# A nanobody against a Lactobacillus SH3b domain

A tryptophan stands out on this target's binding surface, set in a strand flanked by loops. The target is an SH3b domain-containing protein from Lactobacillus psittaci, possibly just one domain of it, and the binder is a nanobody. All structures and binding outcomes here are computed, and none is measured.

Target: MPRFDISVNEILKVTNKQGLKVYSSPNGDGKLTGQVLPYGSSWKVSRELNNGYLWLKVGTNQWIIGYENELNK

Starting nanobody: QVQLVETGGGLVQAGGSLRLSCAASGRSLSDFAIAWFRQAPGTEREFVALIVTEDDATYADSVKGRFVISRDNDKNMAYLQMNSLKSEDTAIYYCGAWTVEYDPDRGEYNFNNYWGQGTQVTVSS

Structure prediction before any mutation:
Amino acid sequence: MPRFDISVNEILKVTNKQGLKVYSSPNGDGKLTGQVLPYGSSWKVSRELNNGYLWLKVGTNQWIIGYENELNK
Amino acid sequence: QVQLVETGGGLVQAGGSLRLSCAASGRSLSDFAIAWFRQAPGTEREFVALIVTEDDATYADSVKGRFVISRDNDKNMAYLQMNSLKSEDTAIYYCGAWTVEYDPDRGEYNFNNYWGQGTQVTVSS
């Protein structure tokens, strides 16, 4: 499976009604930061990374899992 | 930095109303999107409402039509008017504030968010 890691300039709209949990890293050592992105909010995405899951970077050490934004609509 | 303090919680009978306030200090709330979350014992913190601008608000389905979020940037305050309260609305209510900030060392934006200490709302039957 091809991996990729690209710079982007996209907008993430939070469509998960429970909000999006924020992770410190897309790697295996990443942890939940305890932050949440609220439902209805919008965030700039600077990187997309696929390592088996699609990860979106919203800040330094601030990542979300793209699939989670498809849940709880 | 911003500091947030919630007030207005208390004990109320089902069907009653309460108005929660979120007072900000240290920085203007006009820089922030403001949200209310709530947490009942044994549960995760749950989204209630978000206000980005005075005319741009989003609500959880469970509170639509009963709760109204608002802000008064001149007073550095945000509010949650809670009407037609139900026992399932019993929780600690938290005010949160979100903003983006530029990180010059990395040449990128990131976000910061801040929470108040919470205020208890108890709805009796």

Numbering runs sequentially along each chain and follows no antibody scheme. That tryptophan is the target's W43, and the binder's CDR3 loop gathers around it. The binder's framework and CDR2 cover the target's P38 to S41. Each mutant is compared with the template, meaning the best design so far.

## N113Q

In simulations of the complex, the N113Q mutant is predicted to bind more favorably than the template. The original asparagine, in CDR3, hydrogen-bonds to the target's Q35. Glutamine instead rests against Q35 and hydrogen-bonds to the backbone of V36. Its extra methylene probably brings that backbone within reach. N113Q joins the template.

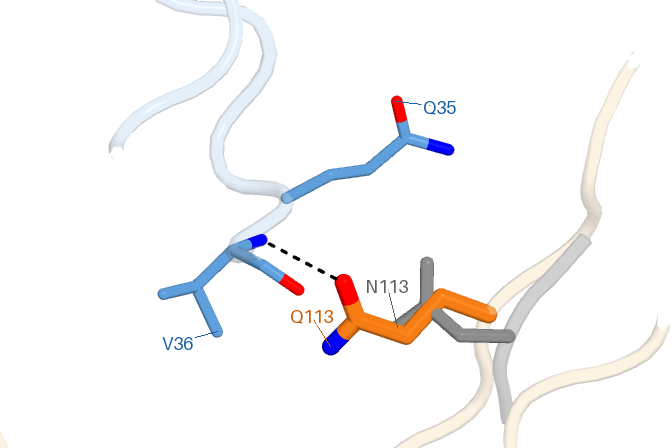
N113Q beside target Q35 and V36, with the old side chain gray, the new one orange and target residues blue. Only one of the repeated predictions is pictured each time, with dashes for its possible hydrogen bonds; the description keeps to bonds found in a majority of the models.

## L50G and W98L

With L50G and W98L, the binder is expected to bind far less avidly, and no reliable complex emerges. L50, in CDR2, covers the target's P38, G40 and S41. W98, in CDR3, touches P38 and W43 and hydrogen-bonds to the V36 backbone. Both mutations remove nonpolar bulk, and leucine lacks tryptophan's ring NH, but their effects cannot be separated.

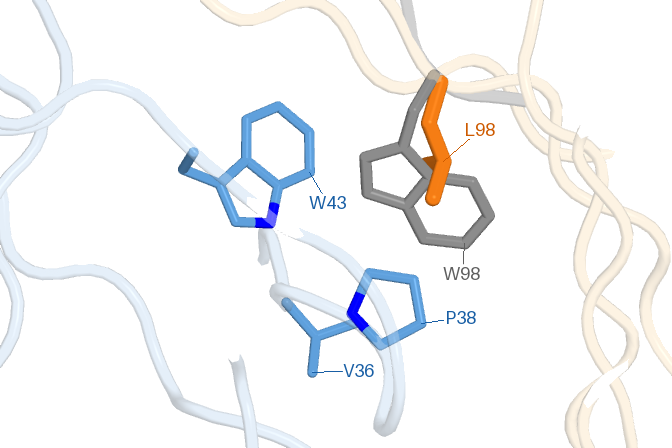
W98L laid onto the template's pose, with target V36, P38 and W43.

## E108S

Here E108S sharply lowers predicted binding. The CDR3 glutamate forms a salt bridge with the target's K57 and hydrogen-bonds to T60. The mutant's position on the target is uncertain, but short, neutral serine would be unlikely to replace either interaction.

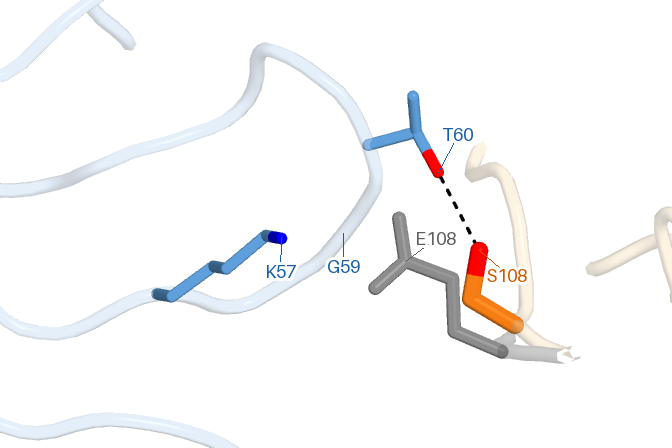
E108S with target K57, G59 and T60.

## F111W

In simulation, the F111W mutant is predicted to bind much less favorably than the template. F111, in CDR3, nestles among the target's V22, Q35, L37, W43, V58 and Q62, and its backbone hydrogen-bonds to Q62. Tryptophan keeps most of this and adds hydrogen bonds to Q62 and the V58 backbone. Nearby, the binder's N110 trades contact with G59 for a bond to T60, while E108 fits less closely against T60. The larger ring may crowd the loop, so that extra bonds bring no net benefit.

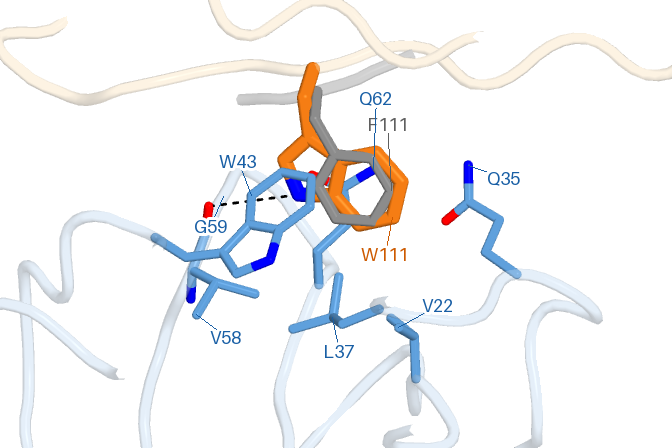
F111W among target V22, Q35, L37, W43, V58, G59 and Q62.

## Q113S

With Q113S, the binder is expected to hold the target far less avidly, and its placement becomes unclear. Serine is presumably too short to lie along the target's Q35 and reach the V36 backbone as glutamine does. The template keeps Q113.

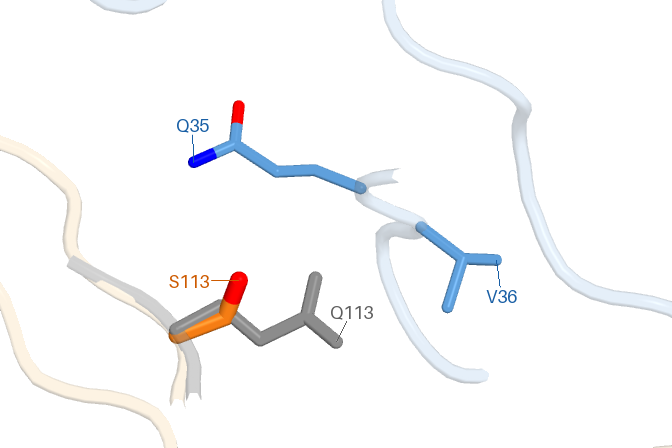
Q113S laid onto the template's pose, with target Q35 and V36.

## L50S and D103H

Here L50S and D103H greatly reduce modelled binding, leaving no dependable pose. Serine offers little of the nonpolar surface that leucine sets against the target's P38 to S41. D103, in CDR3, only grazes the target's T60, which makes L50S the likelier cause, though neither mutation is tested alone.

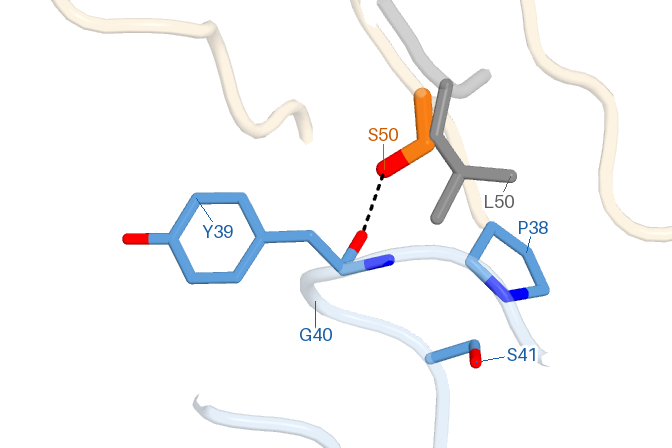
L50S with target P38, Y39, G40 and S41.

## F111Y

The F111Y mutant is computed to bind far less favorably than the template and settles into no trustworthy arrangement. Tyrosine adds just a hydroxyl to the ring. Among the target's V22, L37, W43 and V58, that polar tip may find neither room nor a partner.

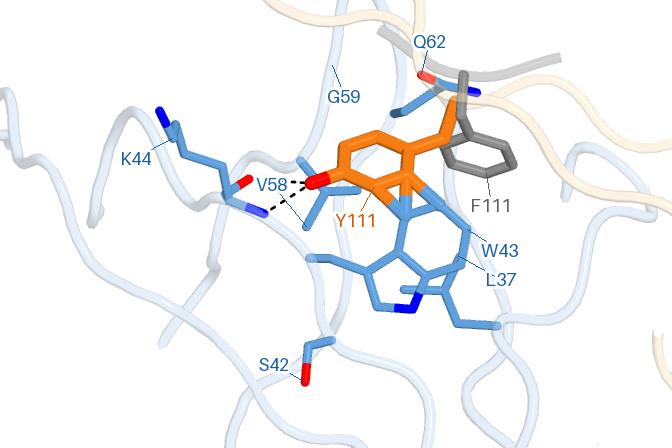
F111Y with target L37, S42, W43, K44, V58, G59 and Q62.

## Y59R and F111Y

With Y59R and F111Y together, the binder is expected to bind much less avidly, again without a reliable pose. The binder's Y59, in CDR2, only brushes the target's Y39. F111Y alone already causes a large predicted loss, so we learn only that arginine does not rescue it.

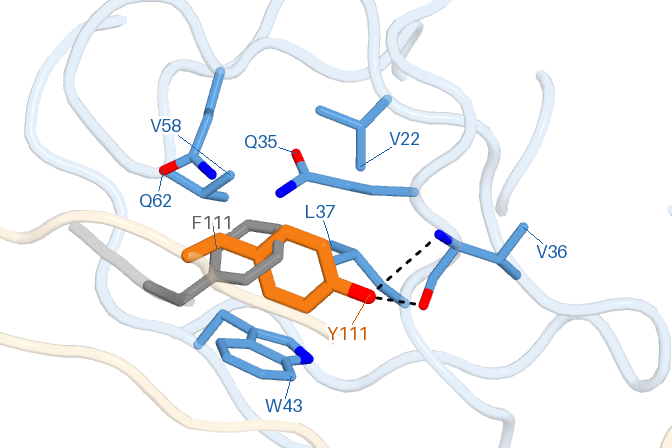
F111Y with target V22, Q35, V36, L37, W43, V58 and Q62.

## W98F

Here W98F lowers computed binding steeply. Phenylalanine still touches the target's P38 and W43 but cannot hydrogen-bond to the V36 backbone. The binder's N110 also shifts from G59 to T60, and F111 loses side-chain contact with V22 and Q62. An aromatic ring alone seems insufficient: tryptophan's NH and larger size probably help seat CDR3.

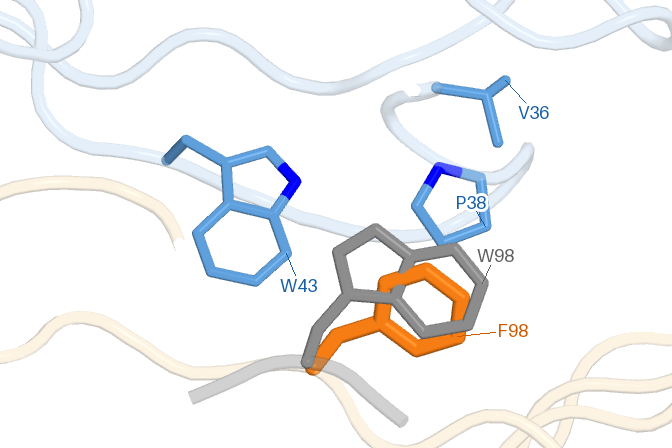
W98F with target V36, P38 and W43.

## V100Q

In the modelled complex, V100Q is predicted to bind more favorably than the template. Valine, in CDR3, touches only the target's W43. Glutamine keeps that contact, extends to K44 and hydrogen-bonds to the backbones of K44 and V58. An amide can both donate and accept hydrogen bonds, which plausibly suits these strand backbones. The binder's Y109 also gains a bond to K44, and N110 leaves G59 to bond with T60. V100Q is carried forward.

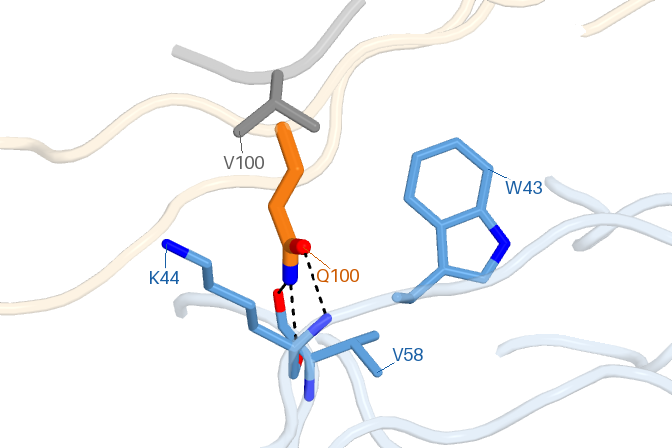
V100Q with target W43, K44 and V58.

## N110D and F111P

With N110D and F111P, the binder is expected to bind less avidly. Aspartate preserves asparagine's hydrogen bonds to the target's T60. Proline touches W43, V58 and Q62 but loses Q35, L37 and the backbone bond to Q62. The binder's framework also loosens around V36 and P38, and its Y109 releases K44. Proline's missing backbone NH could be responsible, but so could the new charge.

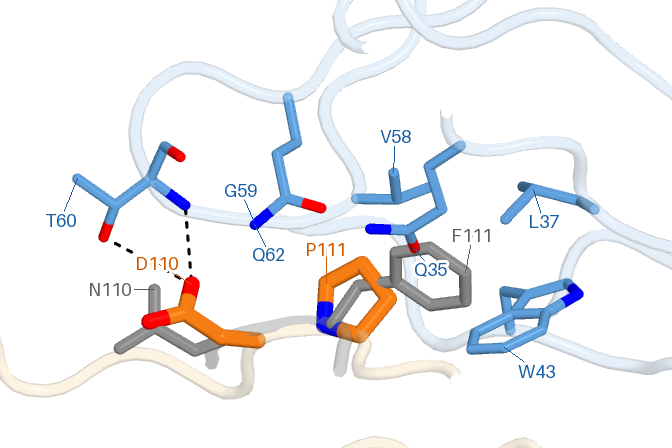
N110D and F111P with target Q35, L37, W43, V58, G59, T60 and Q62.

## F111E

Here F111E cuts predicted binding drastically, and no convincing complex forms. Where phenylalanine meets the target's L37 and W43, glutamate would bring a charge into largely nonpolar surroundings, probably at a high cost in lost hydration.

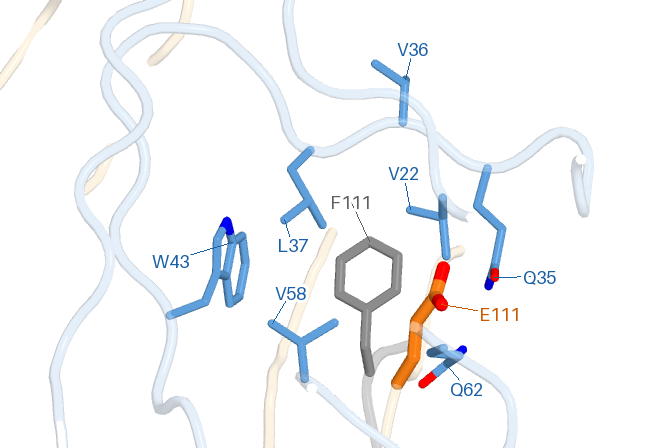
F111E laid onto the template's pose, with target V22, Q35, V36, L37, W43, V58 and Q62.

## L50Q and N110I

In simulations, the mutant carrying L50Q and N110I is predicted to bind far less favorably, with no well-defined pose. Glutamine puts a polar group where leucine covers the target's G40 and S41, and isoleucine's side chain cannot hydrogen-bond to T60 as asparagine's does. Either could account for the loss.

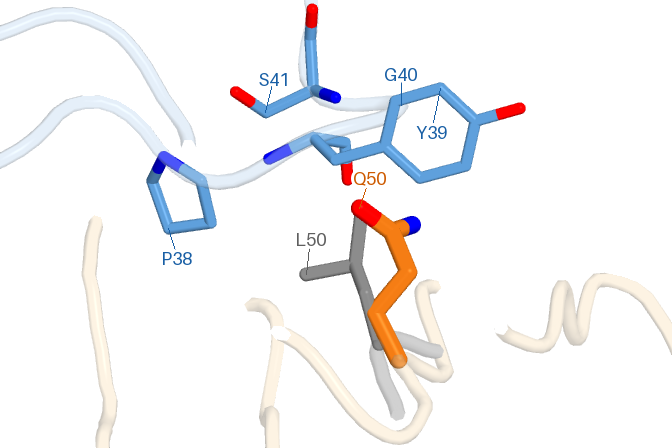
L50Q with target P38, Y39, G40 and S41.

## D105S and F111A

With D105S and F111A, the binder is expected to bind more avidly. Position 105, in CDR3, makes no lasting target contact before or after. Alanine gives up the ring's contact with the target's L37 but still touches W43, and its backbone now hydrogen-bonds to Q35 as well as Q62. The binder's F37 loses contact with V36.

Perhaps a small side chain lets the backbone settle closer, whereas the earlier replacements crowd the site, bury polar groups or constrain the loop. Removing the charge at 105 may also contribute, so neither mutation gets sole credit. Both enter the template.

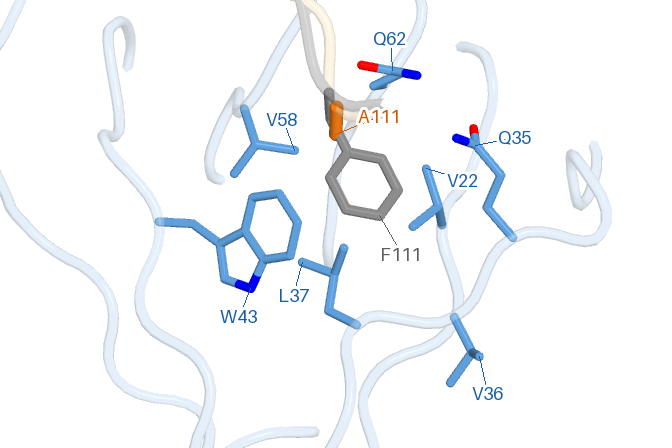
F111A with target V22, Q35, V36, L37, W43, V58 and Q62.

## T99K

Here T99K lowers expected binding. Threonine and lysine alike only skim the target's W43 from CDR3, and the binder's F37 even regains contact with V36. The contacts do not explain this result.

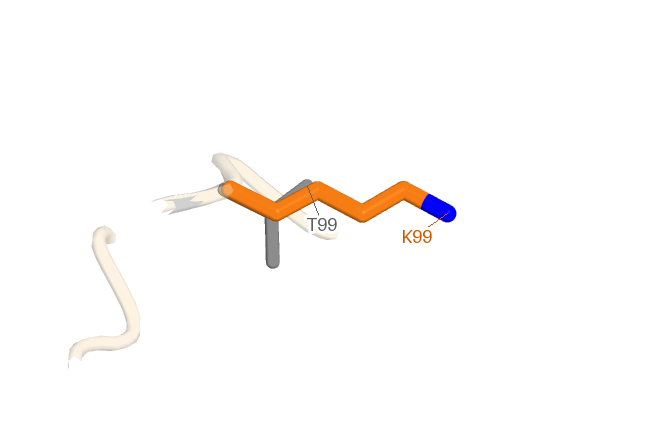
T99K, with no target residue close enough to be drawn.

## L50H and E108Q

The mutant with L50H and E108Q is computed to bind much less favorably than the template. Histidine keeps the target's P38 and S41 but loses G40. Glutamine hydrogen-bonds to K57 and T60 but cannot form the salt bridge. That loss would fit the E108S result, although histidine may share the blame.

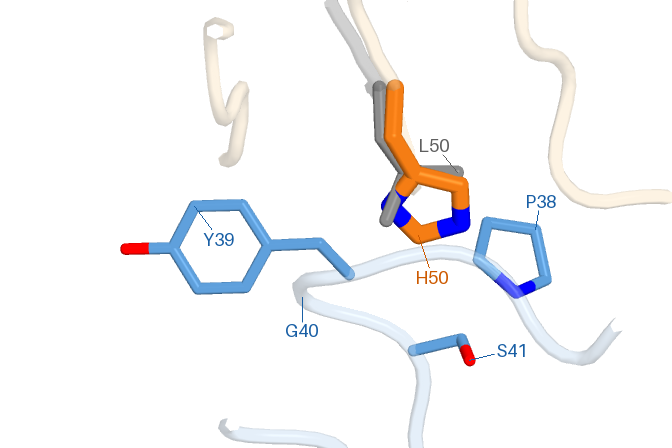
L50H with target P38, Y39, G40 and S41.

## The final design

The best design combines V100Q, D105S, F111A and N113Q. It is predicted to bind far better than the starting nanobody, and its interface is modelled with confidence.

Final nanobody: QVQLVETGGGLVQAGGSLRLSCAASGRSLSDFAIAWFRQAPGTEREFVALIVTEDDATYADSVKGRFVISRDNDKNMAYLQMNSLKSEDTAIYYCGAWTQEYDPSRGEYNANQYWGQGTQVTVSS

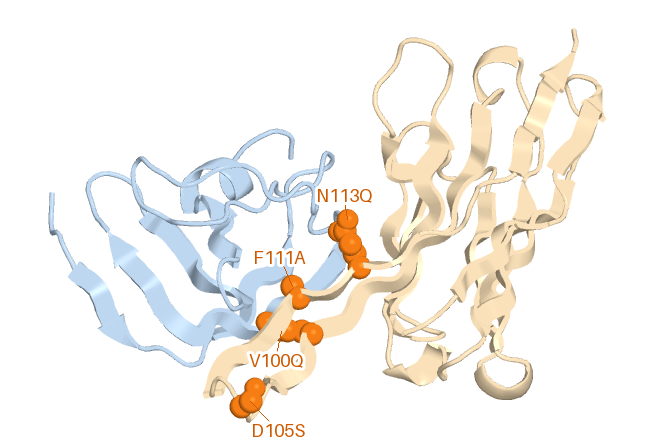
The whole final complex, with the target pale blue, the binder pale orange and side chains that differ from the start as orange spheres.

## What this target wants

The predictions favor a CDR3 that surrounds the target's W43 and hydrogen-bonds to the backbone nearby. On the binder, that means tryptophan at 98 and glutamine at 113, both reaching V36, and glutamine at 100, reaching K44 and V58. Glutamate at 108 supplies a negative charge for the target's K57. At 111, the favored design has alanine, tested only alongside D105S, with its backbone free to bond to Q35 and Q62.

Outside CDR3, the binder's F37, F47, L50 and T58 cover the target's P38 to S41, while its D61 pairs with K17. Leucine is the safest choice at 50, though it is never changed alone.

The predictions disfavor shortening the binder's side chains at 98, 108 or 113, placing lysine at 99, and putting tryptophan, tyrosine, glutamate or probably proline at 111.